The target was a sulfotransferase family protein from a Paracoccaceae bacterium, possibly a single domain of it: MISDEYKALFTHIDKTGGSSITCMLNNGGKEETNHKHKPMVNMINSSNKDYFKFAFVRNPYERILSKYYHDVKIARPEKPGSTRNTTNFREWVNRHKNGLRKFLRPQYDYLHDKSGNLLPDFVGKFENFEKDLYYVKEKLGLKSEILHKNQNPIKKLACGHTMSDYDRESLDVVNKLYSKDFKAFNYEMQ

The starting binder was a nanobody (VHH) of 124 residues: QVQLQESGGGLVQAGGSLRLSCATSTHLSSFATLAWFRQAPGKEREFVAVLFTKRGTTDYANSVKNRFTISRDNAKNTVYLQMNSLKPEDTAVYYCAAQDVPLRPDDPSTYDNWGQGTQVTVSS

Computed backbone of the complex, before any changes:
């Protein structure tokens, strides 16, 4: 999302609480659908090059769990008796390991250019959402308290899935495919 | 891997000045941010000042604003803290720190690399 009012450019990475942030930047207005989940390099132009550029990131293990739960398990329920049933998280990761990066783009790829340069002025963490969002509000002079109860990203993206849903094989798949996310944003590999 | 080393601490009278230096083992542009923190005895480590390397912009804790100035010398891989109008409450160990990613700048837990610290003592 690009806000000319606040001179801000926000890259909305999926499953990181970004919907509440776009709502805040648009003064409670509707999130832009056509610009959702664009890499930051594709959002920068001559008119906004000096805007405050930011994004939020999330623990890669937790982000993939959230993607599976919200966009696979509950959004696309399996037919009874289907051989393509993907309700099991471990099986889903292993079946789709060759396409997983396309389905859920690495956060690194949202925030770096082709030369590996980090583009944002600030990176918030989903795990510290309220404190890191408060920093953004103070930096930009935002007028509005936009976090409504039902728009709390921790509660909205909460799922019944935890790290115990991983096994060694699924951890190794995620470690390999998202290794740059762990390194770039100071998350530990397990 | 990356090394930070502070120097320039010492004893100074209230109203006096000091300049702290932080030498880094790598080019300053390899960091997203460079900052100074301080810790008084029995207190938590607190934010003092930050330099954002890409834009060259700075920010300060309210308690030091207009008295302290963070700056850099890229050729020397060195960050400075000019401390003016020093007060007894500025007495602390001062730490240099660096982030590879521009996380929340006032939170010590977001910094990857730390120096060993340099003592500043301001006498009344």
């Amino acid at each position: 999302m690009i806000s000319d009012e606040y001179k801000a450019l926000f890259t909305h990475i999926d499953k990181t609480g970004g919907s509440s942030i776009t709502c805040m930047l648009n003064n409670g207005g509707k999130e832009e659908t056509n610009h959702k989940h664009k890499p930051m390099v594709n959002m920068i132009n001559s008119s906004n090059k000096d805007y405050f550029k930011f994004a939020f990131v999330r623990n890669p293990y937790e982000r993939i769990l959230s993607k599976y739960y919200h966009d696979v398990k509950i959004a696309r329920p399996e037919k009874p008796g289907s051989t393509r049933n993907t309700t099991n998280f471990r099986e889903w990761v292993n079946r789709h390991k060759n396409g997983l990066r396309k389905f859920l783009r690495p956060q690194y790829d949202y925030l770096h250019d082709k030369s590996g340069n980090l583009l944002p002025d600030f990176v918030g963490k989903f795990e510290n959402f309220e404190k890191d969002l408060y920093y953004v509000k103070e930096k930009l002079g935002l007028k509005s308290e936009i976090l409504h109860k039902n728009q709390n990203p921790i509660k909205k993206l909460a799922c019944g899935h935890t790290m115990s849903d991983y096994d060694r094989e699924s951890l190794d798949v995620v470690n390999k495919l998202y290794s740059k996310d762990f390194k770039a944003f100071n998350y530990e590999m397990q | 891997q990356v090394q930070l080393q502070e120097s320039g601490g010492g004893l100074v009278q209230a109203g006096g000045s000091l300049r702290l230096s932080c030498a880094t083992s790598t080019h300053l542009s390899s960091f997203a941010t460079l900052a100074w923190f301080r810790q008084a005895p029995g207190k938590e480590r607190e934010f003092v000042a930050v330099l954002f390397t890409k834009r060259g912009t700075t920010d300060y804790a309210n308690s030091v604003k207009n008295r302290f100035t963070i700056s850099r010398d890229n050729a020397k891989n060195t960050v400075y803290l000019q401390m003016n109008s020093l007060k007894p409450e500025d007495t602390a160990v001062y730490y240099c720190a660096a982030q590879d990613v521009p996380l929340r700048p006032d939170d010590p837990s977001t910094y990857d690399n730390w120096g060993q610290g340099t003592q500043v003592t301001v006498s009344s």

The site on the target centred on Phe122, Val123 and Lys125, in a strand, with Leu118 to Asp121 in the preceding loop. Around them lay Asp50 to Lys53, a helix carrying Lys131, Asp132 and Tyr135, and helical Phe185 with loop residue Asn186. The nanobody reached this surface through its binding loops CDR2 and CDR3. Numbering runs sequentially along each chain and follows no antibody scheme.

All structures and outcomes here were computed, and none was measured in an experiment. Each design made one substitution in the reference, meaning the best binder up to that point.

## Design 1: Pro105Leu

With Pro105Leu in CDR3, the nanobody was predicted to bind much more weakly. Proline had packed against the target's Tyr135, whereas the leucine variant could not be placed reliably on the target. Proline's ring restricts the backbone, so the loop may have lost a shape it depended on.

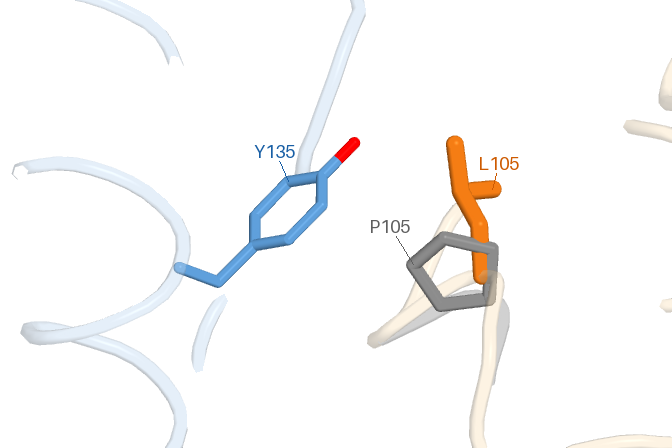
Pro105Leu beside target Tyr135, with the old side chain in gray, the new one in orange and target residues in blue. The close-ups each come from a single predicted structure, whose polar contacts are dashed; the text goes by what most predictions agree on, which may be fewer bonds.

## Design 2: Pro105Phe

Pro105Phe was predicted to bind more weakly than the reference. Phenylalanine still lay against the target's Tyr135, but the neighbouring binder residue, Arg104, no longer did. An aromatic ring could evidently take over proline's contact, though perhaps not its role in positioning the rest of the loop. Pro105 stayed.

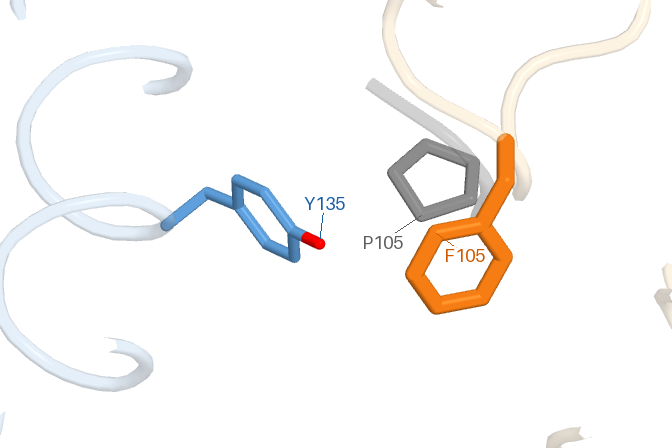
Pro105Phe with target Tyr135.

## Design 3: Arg55Leu

In CDR2, Arg55Leu made predicted binding much weaker. Arginine had formed a salt bridge with the target's Asp121 and hydrogen bonds to the backbone of Asp50 and Tyr51. Leucine kept only the packing against Asp121. Those polar interactions apparently mattered more than any relief from removing a positive charge near the target's Lys53.

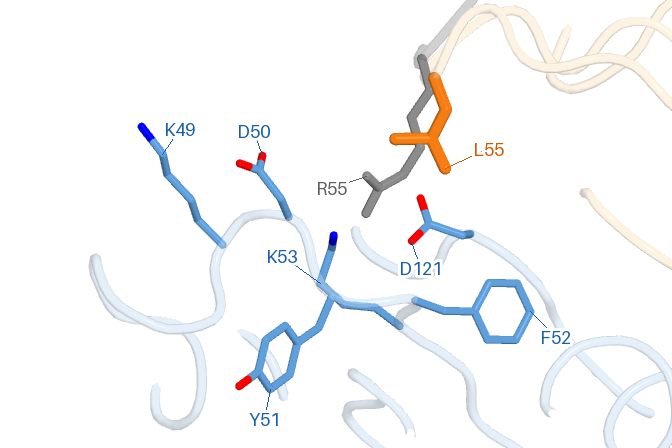
Arg55Leu among target residues Lys49 to Lys53 and Asp121.

## Design 4: Pro102Val

The Pro102Val design was predicted to bind far more weakly. In the reference, this CDR3 proline nestled against the target's Leu118, Asp121, Phe122 and Val123, and its backbone hydrogen-bonded to that of Val123. With valine, no dependable binding arrangement emerged. The two residues are similar in size and both nonpolar, which suggested that the ring's shape or rigidity mattered.

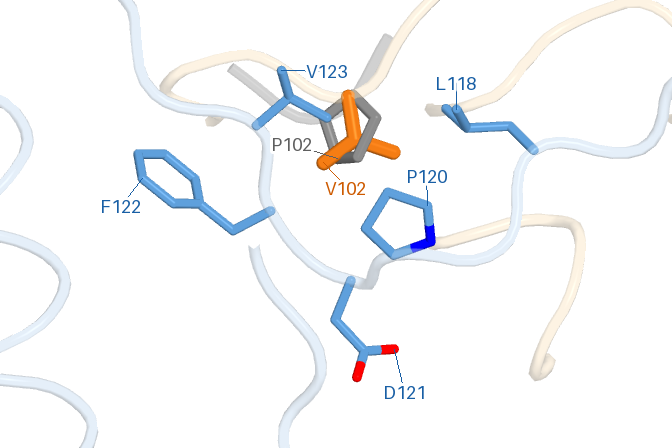
Pro102Val with target Leu118 and Pro120 to Val123.

## Design 5: Leu103Val

Shortening the next side chain, through Leu103Val, also gave much weaker predicted binding. Leucine had rested on the target's Val123 and Lys125, while the variant's position on the target was uncertain. Valine branches close to the backbone and may have lacked the reach to cover this patch.

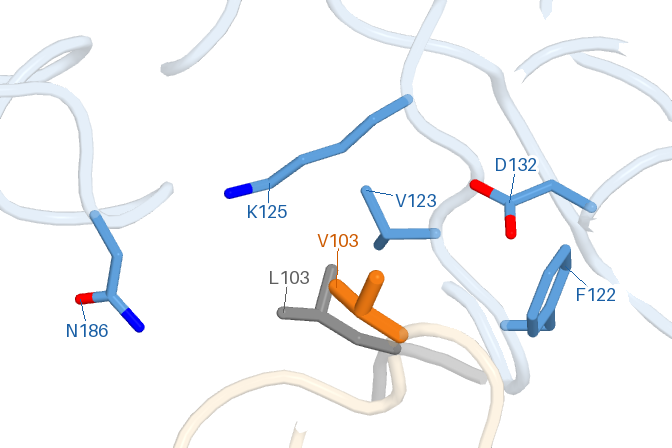
Leu103Val with target Phe122, Val123, Lys125, Asp132 and Asn186.

## Design 6: Arg55Ala

Arg55Ala was predicted to bind much more weakly. Alanine only grazed the target's Asp121, and arginine's salt bridge and hydrogen bonds were gone. Elsewhere, the binder's Val101 lost its packing on Leu118, while its Asp59 gained a hydrogen bond to Tyr135. As with leucine, the likely cost was losing the polar anchor in CDR2.

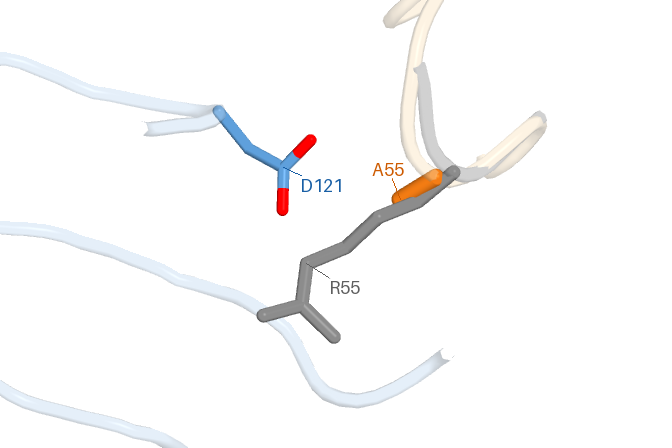
Arg55Ala near target Asp121, with the old binder laid onto the new pose.

## Design 7: Pro102Trp

Predicted binding became far weaker with Pro102Trp. Proline's close fit against the target's Leu118 and Asp121 to Val123 gave way to a complex too uncertain to interpret. Tryptophan offered much more nonpolar surface but, like valine, could not reproduce proline's compact ring or backbone constraint.

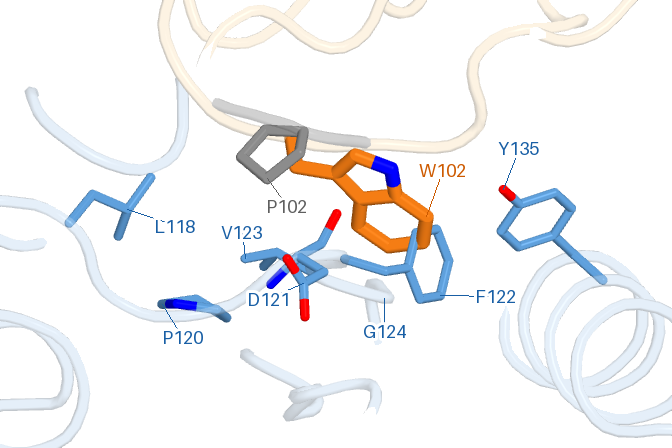
Pro102Trp laid onto the earlier design's pose, with target Leu118, Pro120 to Gly124 and Tyr135.

## Design 8: Lys54Ile

The CDR2 substitution Lys54Ile was predicted to bind more weakly. Lysine had only brushed the target's Leu118 and Leu119, and isoleucine made similarly faint contact with Leu118 alone, so the nonpolar side chain found no real packing. The binder's Arg104 also ceased to sit near the like-charged Lys131. These small changes did not clearly explain the loss.

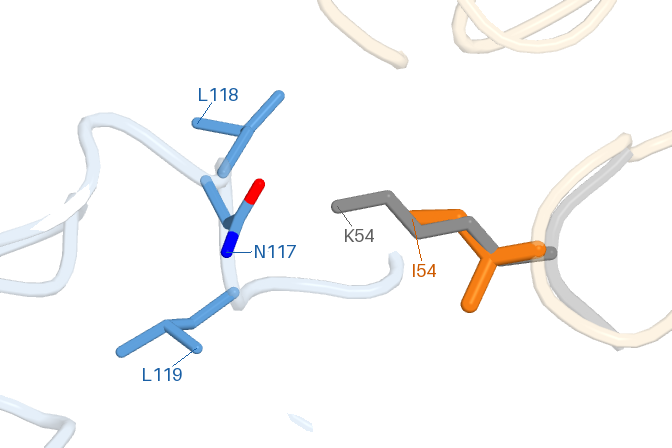
Lys54Ile beside target Asn117, Leu118 and Leu119.

## Design 9: Arg104Trp

Arg104Trp left the nanobody predicted to bind much more weakly. This CDR3 arginine had made a salt bridge with the target's Asp132 while packing along Lys131 and Tyr135, despite sharing Lys131's charge. The tryptophan variant yielded no trustworthy complex. A long, flexible, positive side chain probably suited this helix better than a rigid, neutral ring.

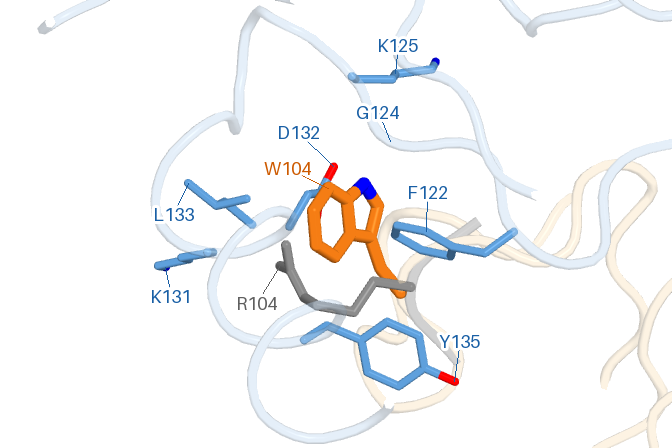
Arg104Trp laid onto the earlier design's pose, with target residues including Lys125, Lys131, Asp132 and Tyr135.

## Design 10: Asp112Asn

With Asp112Asn in CDR3, the binder was predicted to bind more tightly. Both residues hydrogen-bonded to the target's Asn186, so the contacts alone did not explain the gain. Asparagine keeps aspartate's size without its charge, and may have been cheaper to draw out of water beside a neutral partner. This design became the reference.

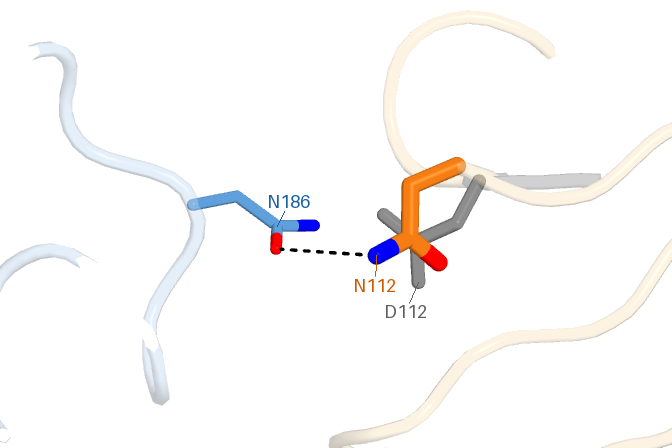
Asp112Asn with target Asn186.

## Design 11: Arg55Trp

On the new reference, Arg55Trp was predicted to bind more weakly. Tryptophan gave up arginine's interactions with the target's Asp50, Tyr51 and Asp121, instead packing on Ile44 and Lys53 and hydrogen-bonding to the backbone of Leu119.

Other binder residues rearranged. Phe52 packed against the target's Asp121 and Thr57 hydrogen-bonded to it, while Lys54 traded a hydrogen bond to Leu119's backbone for packing on that residue. In CDR3, Val101 lost Leu118 and Leu103 lost Val123. The new contacts may have softened the loss compared with leucine or alanine, but Arg55 was kept.

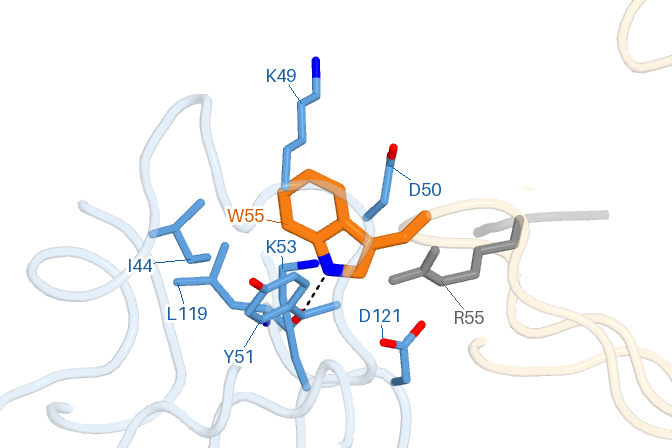
Arg55Trp with target Ile44, Lys49 to Tyr51, Lys53, Leu119 and Asp121.

## Design 12: Val101Ala

Val101Ala left predicted binding essentially unchanged. In the reference, valine touched the target's Leu118, Val123 and Phe185. Alanine kept only Phe185, and the binder's Ser109 gained a backbone hydrogen bond to Asn186. Either valine's extra packing contributed little or the new bond offset its loss. The reference retained Val101.

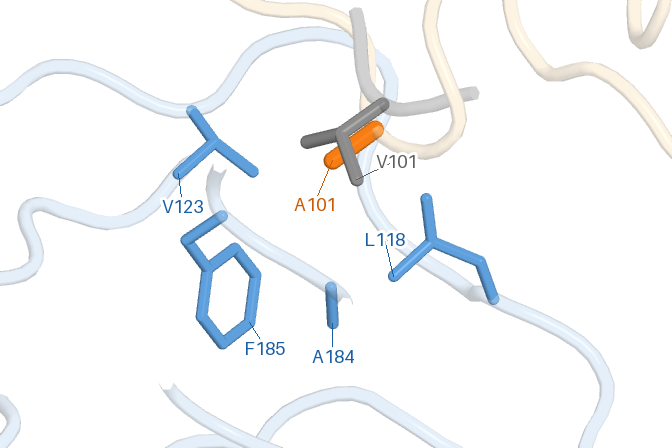
Val101Ala with target Leu118, Val123, Ala184 and Phe185.

## Design 13: Leu103Phe

The Leu103Phe design was predicted to bind more tightly. Phenylalanine preserved leucine's packing on the target's Val123 and Lys125 and also reached Phe185. The larger ring probably covered this patch more fully, with an aromatic partner at its edge. It was carried forward with Asn112 as the new reference.

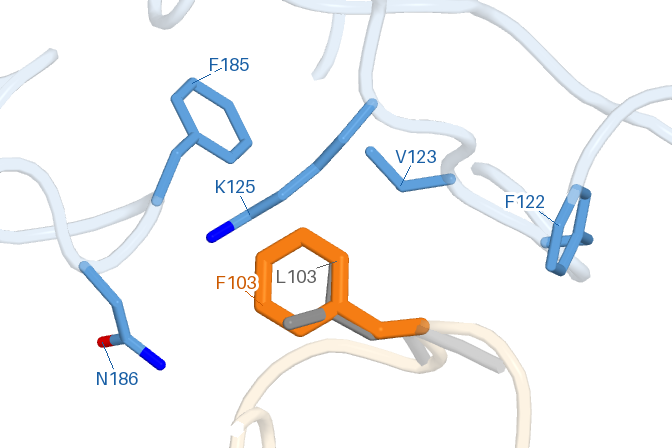
Leu103Phe with target Phe122, Val123, Lys125, Phe185 and Asn186.

## Design 14: Asp107Arg

Reversing a CDR3 charge with Asp107Arg weakened predicted binding. Aspartate had made only glancing contact with the target's Asn128. Arginine packed against Lys131, and the binder's Arg104 gained a hydrogen bond to that lysine's backbone. Crowding more positive charge around Lys131 may have outweighed these additions, and Asp107 remained.

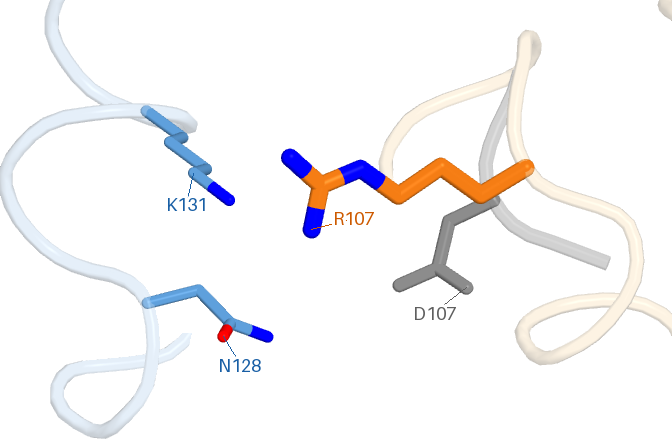
Asp107Arg near target Asn128 and Lys131.

## Design 15: Pro102Tyr

Pro102Tyr was predicted to bind far more weakly. Tyrosine maintained the backbone hydrogen bond to the target's Val123 and the packing on Leu118 and Asp121, but no longer packed on Phe122 or Val123. The binder's Phe103 picked up contact with Asn186. Keeping the backbone bond was apparently not enough without proline's close fit to the strand.

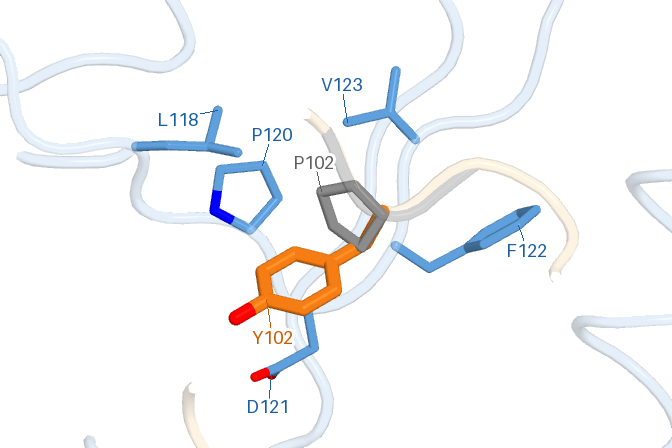
Pro102Tyr with target Leu118 and Pro120 to Val123.

## Design 16: Phe103Val

Phe103Val produced much weaker predicted binding. Where phenylalanine had spanned the target's Val123, Lys125 and Phe185, valine merely skimmed Phe122 and Val123. The binder's Val101 also lost Leu118, although Arg55 gained packing on Asp50. Together with the earlier designs at position 103, this pointed to reach, with phenylalanine ahead of leucine and valine well behind.

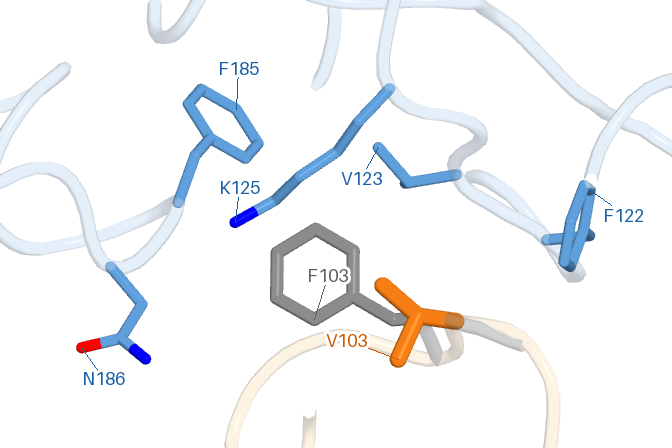
Phe103Val with target Phe122, Val123, Lys125, Phe185 and Asn186.

## Design 17: Pro102Glu

With Pro102Glu, the nanobody was predicted to bind much more weakly. Proline's packing and backbone hydrogen bond along the target's strand could not be compared directly, because the variant had no reliable placement. A negative charge near the target's Asp121 may have hurt, but neutral replacements had also fared poorly, making loss of the proline the likelier common cause.

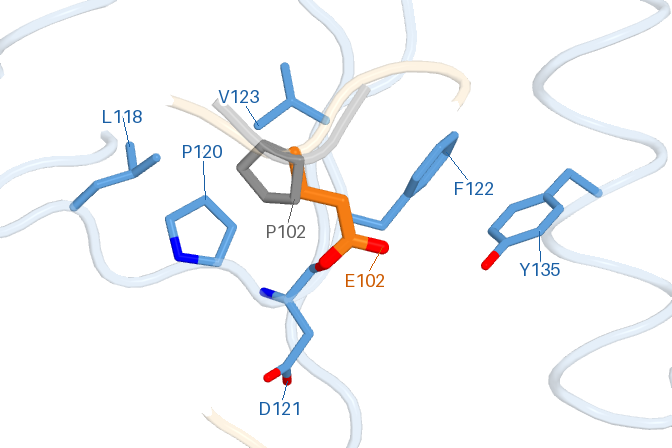
Pro102Glu laid onto the earlier design's pose, with target Leu118, Pro120 to Val123 and Tyr135.

## The resulting binder

The best design overall was design 13, which combined Asp112Asn and Leu103Phe. Its interface was modelled with confidence, and it was predicted to bind much more tightly than the starting nanobody.

Its sequence was: QVQLQESGGGLVQAGGSLRLSCATSTHLSSFATLAWFRQAPGKEREFVAVLFTKRGTTDYANSVKNRFTISRDNAKNTVYLQMNSLKPEDTAVYYCAAQDVPFRPDDPSTYNNWGQGTQVTVSS

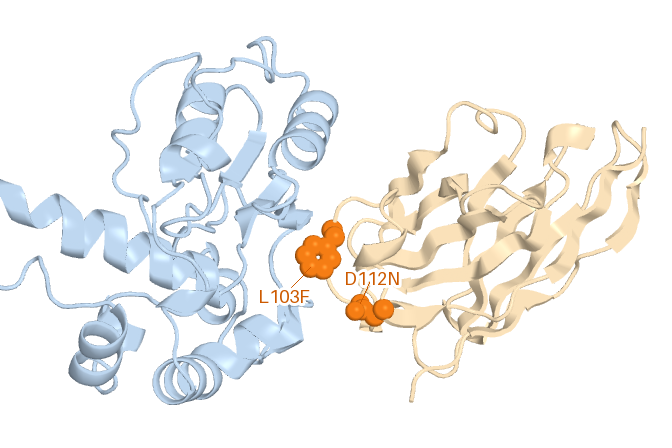
The whole final complex, with the target in pale blue, the binder in pale orange and the side chains that differ from the start as orange spheres.

## What this target wants

The predictions favored an interface built around binder residues 102 to 105. They called for proline at 102, fitted against the target's Leu118 and Asp121 to Val123, and a large nonpolar side chain at 103, with phenylalanine best at spanning Val123, Lys125 and Phe185. Proline was also preferred at 105, against Tyr135.

On either side, they favored arginines paired with the target's aspartates: Arg104 with Asp132, and Arg55 with Asp121 and the backbone of Asp50 and Tyr51. At binder position 112, neutral asparagine was preferred to aspartate opposite Asn186. Position 101 tolerated either valine or alanine.

The substitutions to avoid, by these predictions, were replacing either proline, shrinking residue 103, exchanging the two arginines or Lys54 for hydrophobic residues, and placing a positive charge at 107 near the target's Lys131. Added bulk helped only at 103, where it extended the existing packing while keeping the original contacts.